The target is an Hpt domain-containing protein from Cohaesibacter, or possibly one domain of it: MIDQLRKLIARHCETLQREVRGIEQNVAAILEADEPSSDLVQQTIAKAHKLKGGSGTIGFQDISETAAGLERALKMVAQLSGPLPVEVKDEIARLFAMLADLIRTVQPEQSDLFNVQLPTDVQTPVQVEEAPVPRGPDQMRSVS

The starting design is a 78-residue minibinder: SRAEVFEEESRKFAERNSDPPSRAMFLSYGLGILEAPSLAEAEAMLRQALEQARDNPALREGLEEYFRAYRRAALAEQ

Modelled complex:
Amino acid sequence: MIDQLRKLIARHCETLQREVRGIEQNVAAILEADEPSSDLVQQTIAKAHKLKGGSGTIGFQDISETAAGLERALKMVAQLSGPLPVEVKDEIARLFAMLADLIRTVQPEQSDLFNVQLPTDVQTPVQVEEAPVPRGPDQMRSVS
Amino acid sequence: SRAEVFEEESRKFAERNSDPPSRAMFLSYGLGILEAPSLAEAEAMLRQALEQARDNPALREGLEEYFRAYRRAALAEQ
Repeated sequence: MIDQLRKLIARHCETLQREVRGIEQNVAAILEADEPSSDLVQQTIAKAHKLKGGSGTIGFQDISETAAGLERALKMVAQLSGPLPVEVKDEIARLFAMLADLIRTVQPEQSDLFNVQLPTDVQTPVQVEEAPVPRGPDQMRSVS
Repeated sequence: SRAEVFEEESRKFAERNSDPPSRAMFLSYGLGILEAPSLAEAEAMLRQALEQARDNPALREGLEEYFRAYRRAALAEQ
């Protein structure tokens, strides 16, 4: 039971690392462009938003807050016209560097949820198989 | 999909609730419901989870909201 939650946290650390690598590619493209495309900026906003939500859900508050900061900075970029000011590029680079540092050292034990004590019966499902399951389609499709 | 419902409802619960024990219990009960072999077993797991959470109204509400979305997704797959 507690091991299933810890396994979920560990799997999500790997997911977070992949998500940050995807954000890195997009941020690099934004910083290299004179005028990054609206599509690129919007995709990066969506990725930062997803990272914020996912990391928060599994108890990595520092990653979530940094992703939220990056999301906010990118939303400001989306409102600008013309070439990005160097100050805006520097802020985006700084926020991503903070995020990259956090993800480089991420381990499941750092989650706020890793050491939470759970009731011993949390994963004790009702093990009653229904008496002879009719061969009806709904029982077959719900088991597959 | 039911997996997508679990991810979205877990995110929503975590945004509304800062209490680590409640968030951990939501994830644990929610995984049990997601992995249940049938709707009947998922509902039985919900009832057990609600009993364990009888003194935690926020957790009860979150689990009930999750199960409603889970059930809609499960029925749509039929």

The site combines helical target residues, including L5, L8, G53, G56 and T57, with loop residues such as M1, L113 and V116. Binder helix 1 rests R11 on target G53 and A14 on target T57. In helix 2, binder P21 and A24 meet target V116, binder R23 hydrogen-bonds to the target's G56 backbone, and binder L27, S28 and L31 lie against target L5, M1 and L8, respectively. Helix 3 reaches the target between D121 and V126.

All structures and binding outcomes here are computed, not measured. Each candidate makes replacements in the baseline, the best binder design so far.

What's the verdict on A14->S, P20->W, A24->V and S28->I together?

Prediction: Unfavourable, with far weaker binding expected. The candidate has no reliable pose, so its contacts cannot explain the loss. Larger side chains may crowd the target near V116 and M1, but no single replacement can be blamed.

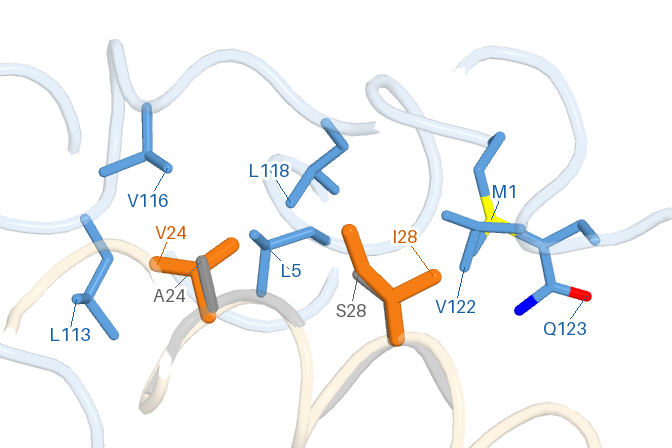
S28->I and A24->V, overlaid on the baseline pose near target M1, L5 and V116, with old side chains gray, new ones orange and target residues blue. These views use one predicted model apiece and draw its polar contacts as dashes; the text goes by what most predictions agree on, which may be fewer bonds.

Does combining R11->Q, A14->S, M25->F and G32->T raise, lower or preserve binding?

Prediction: It raises modelled binding, and this candidate becomes the baseline. The pose shifts, although binder positions 11 and 14 still rest on target G53 and T57. Binder F25 only grazes target P119, and binder T32 has no lasting contact. These contacts do not reveal which replacement helps.

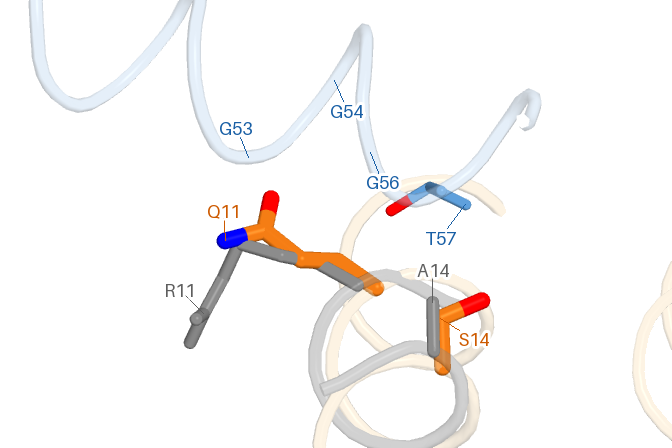
R11->Q and A14->S beside target G53, G56 and T57.

Is the F25->W candidate a poorer binder than the baseline?

Prediction: No, it is computed to be about equivalent, and the baseline keeps F25. Tryptophan hydrogen-bonds to the backbone of target Q117 and lies against target L118 and P119. As the pose shifts, binder A24 gains target L113 and binder S28 gains target L118, while binder R23 leaves L113. Gains and costs may cancel.

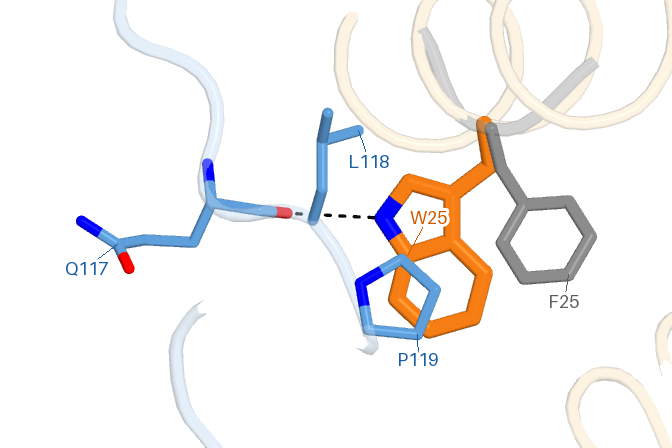
F25->W with target Q117, L118 and P119, the old binder overlaid on the new pose.

Does pairing S14->Q with F25->V sacrifice binding strength?

Prediction: Yes, a great deal of predicted strength is lost. Glutamine reaches target G56 as well as T57, and valine sits against target P119, which phenylalanine only brushed. The added contacts do not account for the drop, and neither replacement is tested alone.

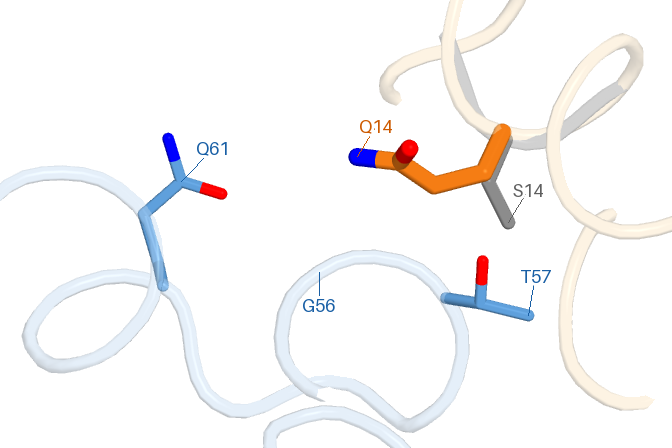
S14->Q with target G56, T57 and Q61, the old binder overlaid on the new pose.

Do R23->E, F25->Y, S28->G and Y29->F impair binding to the target?

Prediction: Yes, modelled binding is severely impaired. The binder adopts a different pose, with its Y25 against target T57 and L113. Binder position 23 loses its hydrogen bond to target G56 and merely skims target L8. Glutamate cannot donate to a backbone carbonyl as arginine can, and glycine may loosen the helix; either could contribute.

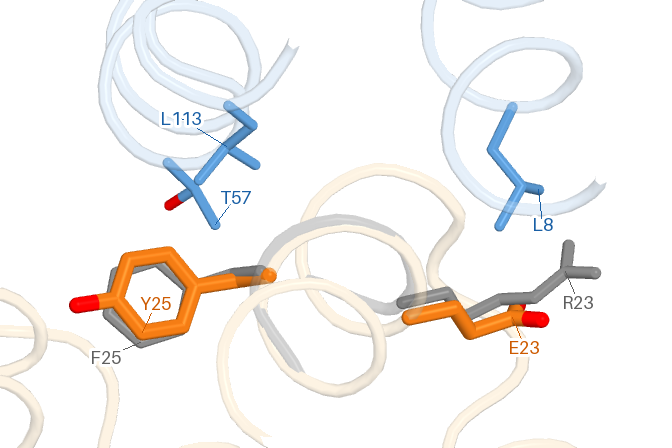
R23->E and F25->Y with target L8, T57 and L113, the old binder overlaid on the new pose.

What's the verdict on Q52->Y?

Prediction: Unfavourable, with weaker computed binding. On binder helix 3, the glutamine lightly touches target P119, whereas tyrosine lies against target D121. An aromatic ring may be a poor neighbour for a carboxylate that prefers water.

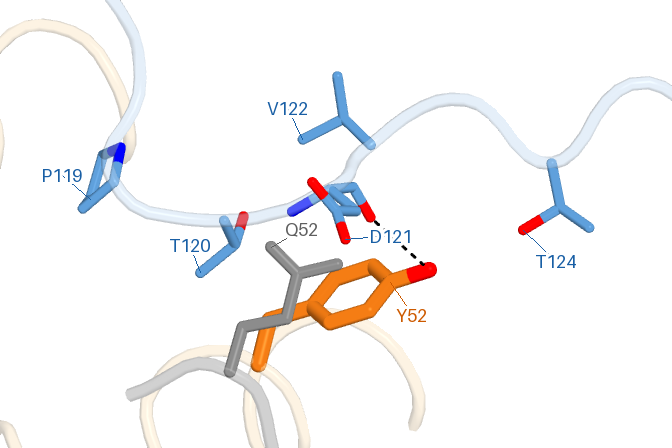
Q52->Y near target P119, T120 and D121.

Does the set S14->H, P21->I, F25->L and S28->V raise, lower or preserve binding?

Prediction: It lowers expected binding. Each new side chain finds target partners: histidine meets G56 and T57, isoleucine keeps V116, leucine meets L118 and P119, and valine meets M1 and L5. However, the pose shifts, separating binder F6 from target L8 and binder R23 from target L113. Better local packing may come at the expense of overall fit.

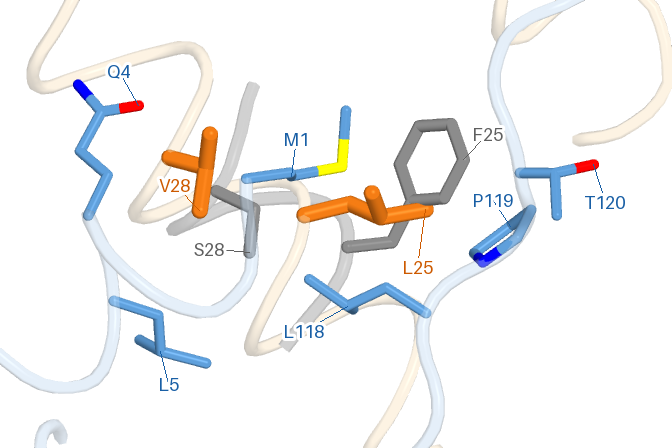
F25->L and S28->V near target M1, L5, L118 and P119.

Is the candidate with L27->V and S28->F a poorer binder than the baseline?

Prediction: Yes, it is predicted to be far poorer. No dependable pose emerges. In the baseline, binder L27 rests on target L5, which binder S28 just reaches. Shortening the leucine could remove hydrophobic contact, while a ring next door could obstruct the approach.

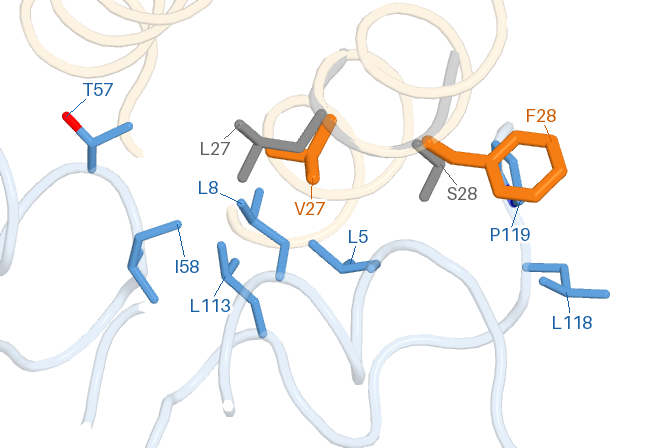
L27->V and S28->F, overlaid on the baseline pose near target L5, L8 and I58.

Do S10->N and S28->W sacrifice binding strength?

Prediction: Yes, computed strength falls sharply. The binder's serines sit at the fringes of target T57 and L5, respectively, and the candidate cannot be placed with confidence. Bulk at binder position 28 is again a suspect, though the asparagine may also matter.

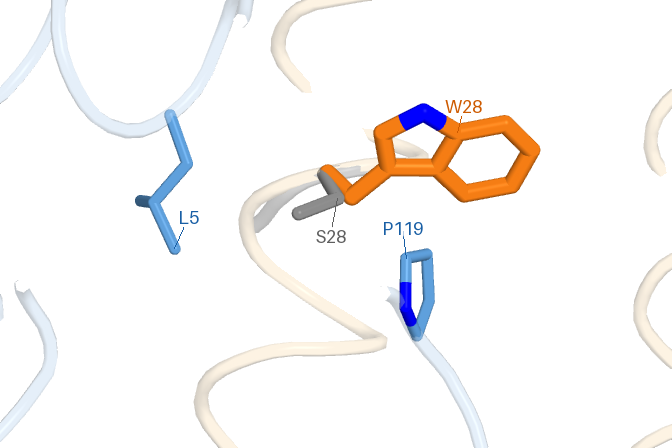
S28->W, overlaid on the baseline pose near target L5 and P119.

Do Q11->R and P20->L impair binding to the target?

Prediction: No, they improve predicted binding, and both enter the baseline. Leucine settles against target D112 and L113, a loop that proline only skimmed, while the restored arginine meets target G53 as glutamine did. The pose shifts, bringing binder Q52 to target V122 and taking binder R23 off target L113. Fuller coverage of the loop is a plausible cause, but the two replacements are not separated.

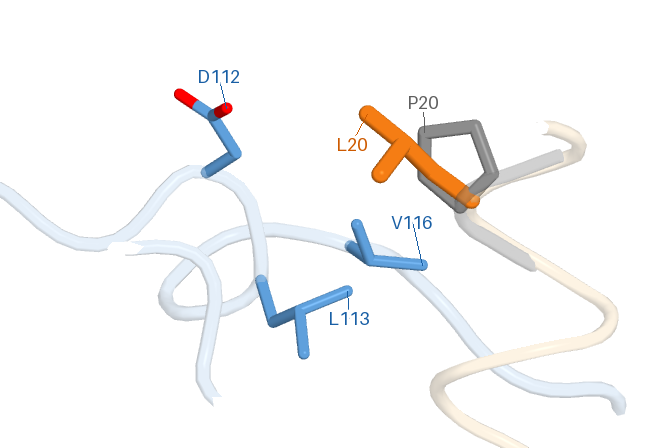
P20->L with target D112, L113 and V116, the old binder overlaid on the new pose.

What's the verdict on S28->P?

Prediction: Strongly unfavourable, with much weaker modelled binding. The baseline's serine lies against target M1, whereas the proline candidate has no trustworthy pose. Proline lacks the backbone NH needed within a helix, so it probably distorts helix 2, which carries much of the interface.

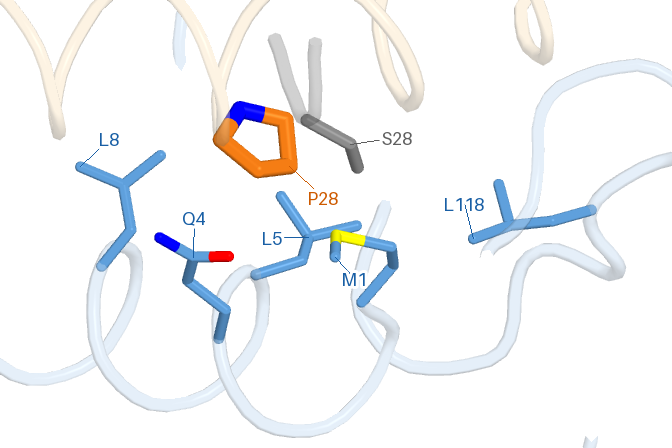
S28->P near target M1, Q4 and L5.

Does L31->V raise, lower or preserve binding?

Prediction: It raises computed binding, and the baseline takes V31. Leucine presses on target Q4 and L8, while the shorter valine scarcely reaches Q4. The pose adjusts and binder L27 gains target L8. Meanwhile, binder T32 and E35 lose hydrogen bonds to target Q4, and binder Y29 leaves target V122. Trimming the side chain may let L27 seat more fully, outweighing those losses.

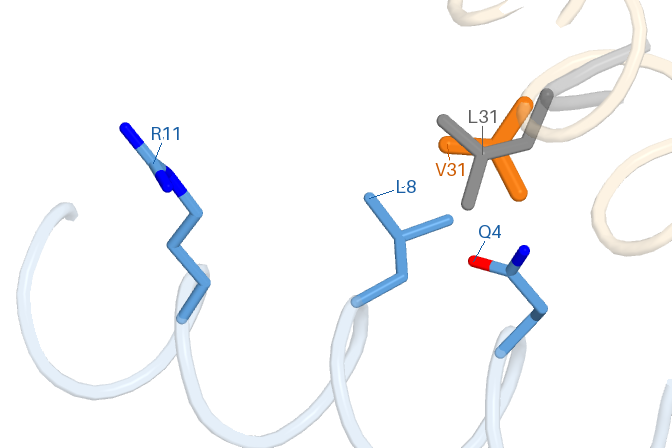
L31->V beside target Q4, L8 and R11.

Is the candidate with F6->I, R23->H, V31->S and Q52->V a poorer binder than the baseline?

Prediction: Yes, it is expected to be much poorer. The replacements affect binder F6 on target L8, binder Q52 on target T120, binder V31 near target Q4, and binder R23, now hydrogen-bonded to the backbone of target G56 and T57. Histidine may be too short for those bonds, but without a reliable pose the cause stays open.

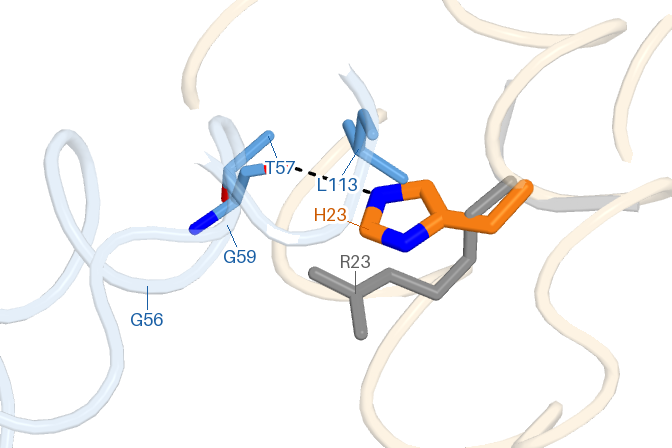
R23->H near target G56, T57 and L113.

Do R23->D and L27->Y sacrifice binding strength?

Prediction: Yes, the predicted loss is large. The binder sits in a different pose, where aspartate makes no stable target contact. Tyrosine gives up the leucine's hydrophobic patch of target L5, L8 and I58, instead touching target M1 and hydrogen-bonding to target Q4. That new bond seems a poor substitute for the lost backbone bonds and packing.

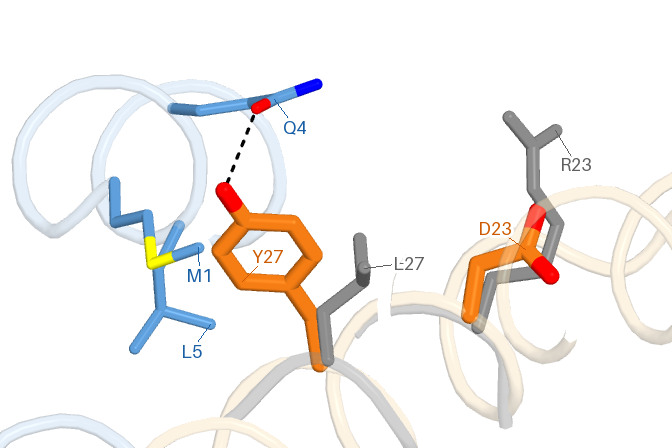
L27->Y and R23->D with target M1, Q4 and L5, the old binder overlaid on the new pose.

Do A3->E, S22->L, V31->L and A74->V impair binding to the target?

Prediction: Yes, modelled binding is impaired. Binder positions 3 and 74 stay off the interface. Binder L22 and F25 gain target V122, binder Q52 forms a backbone-to-backbone hydrogen bond with it, and binder R54 makes a salt bridge with target D121. Binder L31 returns to target Q4 and L8, a likely contributor to the decline because it reverses a replacement that helped on its own.

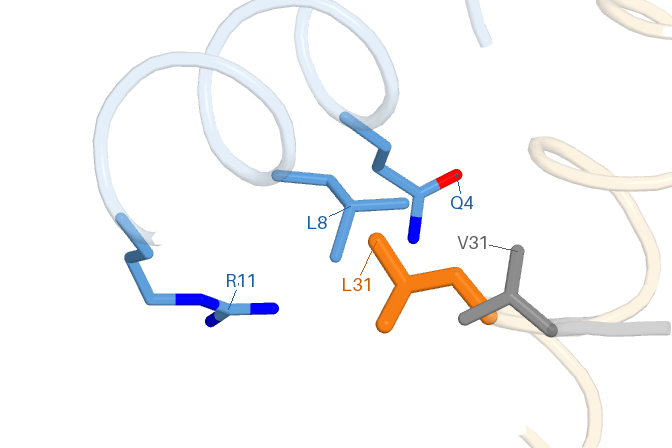
V31->L beside target Q4, L8 and R11.

What's the verdict on R23->L?

Prediction: Unfavourable, with weaker binding expected, so the baseline stands. Leucine lies against target L113 but cannot make arginine's hydrogen bonds to the backbone of target G56 and T57. A new bond from binder S14 to target T57 apparently does not compensate. This lone replacement suggests that a long hydrogen-bond donor matters here.

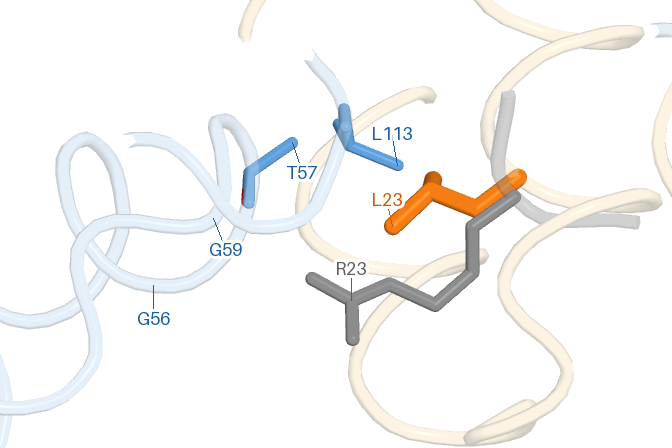
R23->L near target G56, T57 and L113.

The best design overall carries A14->S, P20->L, M25->F, L31->V and G32->T, and is predicted to bind far better than the start: SRAEVFEEESRKFSERNSDLPSRAFFLSYGVTILEAPSLAEAEAMLRQALEQARDNPALREGLEEYFRAYRRAALAEQ

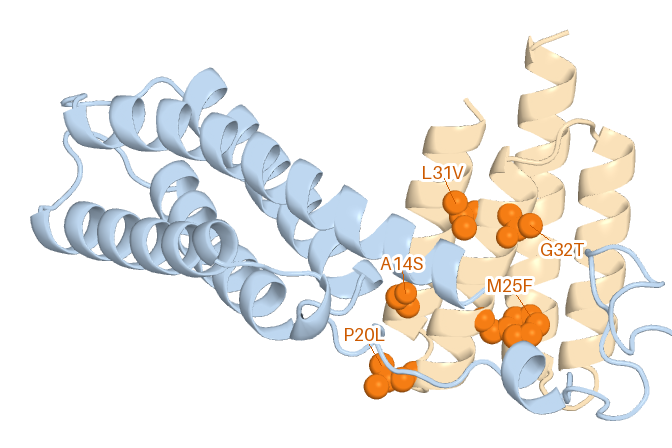
The whole final complex, with the target pale blue, the binder pale orange and side chains that differ from the start as orange spheres.

For this target, the predictions favour an interface built around binder helix 2. They favour arginine at position 23, bonding to the backbone of target G56 and T57, and leucine at 27, against target L5, L8 and I58, although position 27 is never varied alone. Position 28 appears to suit a small serine beside target M1, and position 31 prefers valine to leucine. Binder L20, P21 and A24 offer nonpolar surface to the target's D112, L113 and V116 loop.

Around that core, binder F6 meets target L8, a small S14 meets target T57, and a polar Q52 meets target T120. Binder position 11 appears to accept arginine or glutamine against target G53, and position 25 accepts phenylalanine or tryptophan near target P119.

The predictions argue against proline at binder position 28, leucine at 23 and tyrosine at 52. Less directly, combined replacements caution against bulk at 28 and acidic residues at 23. Extra contacts alone are a poor guide, since several candidates add them while predicted binding falls.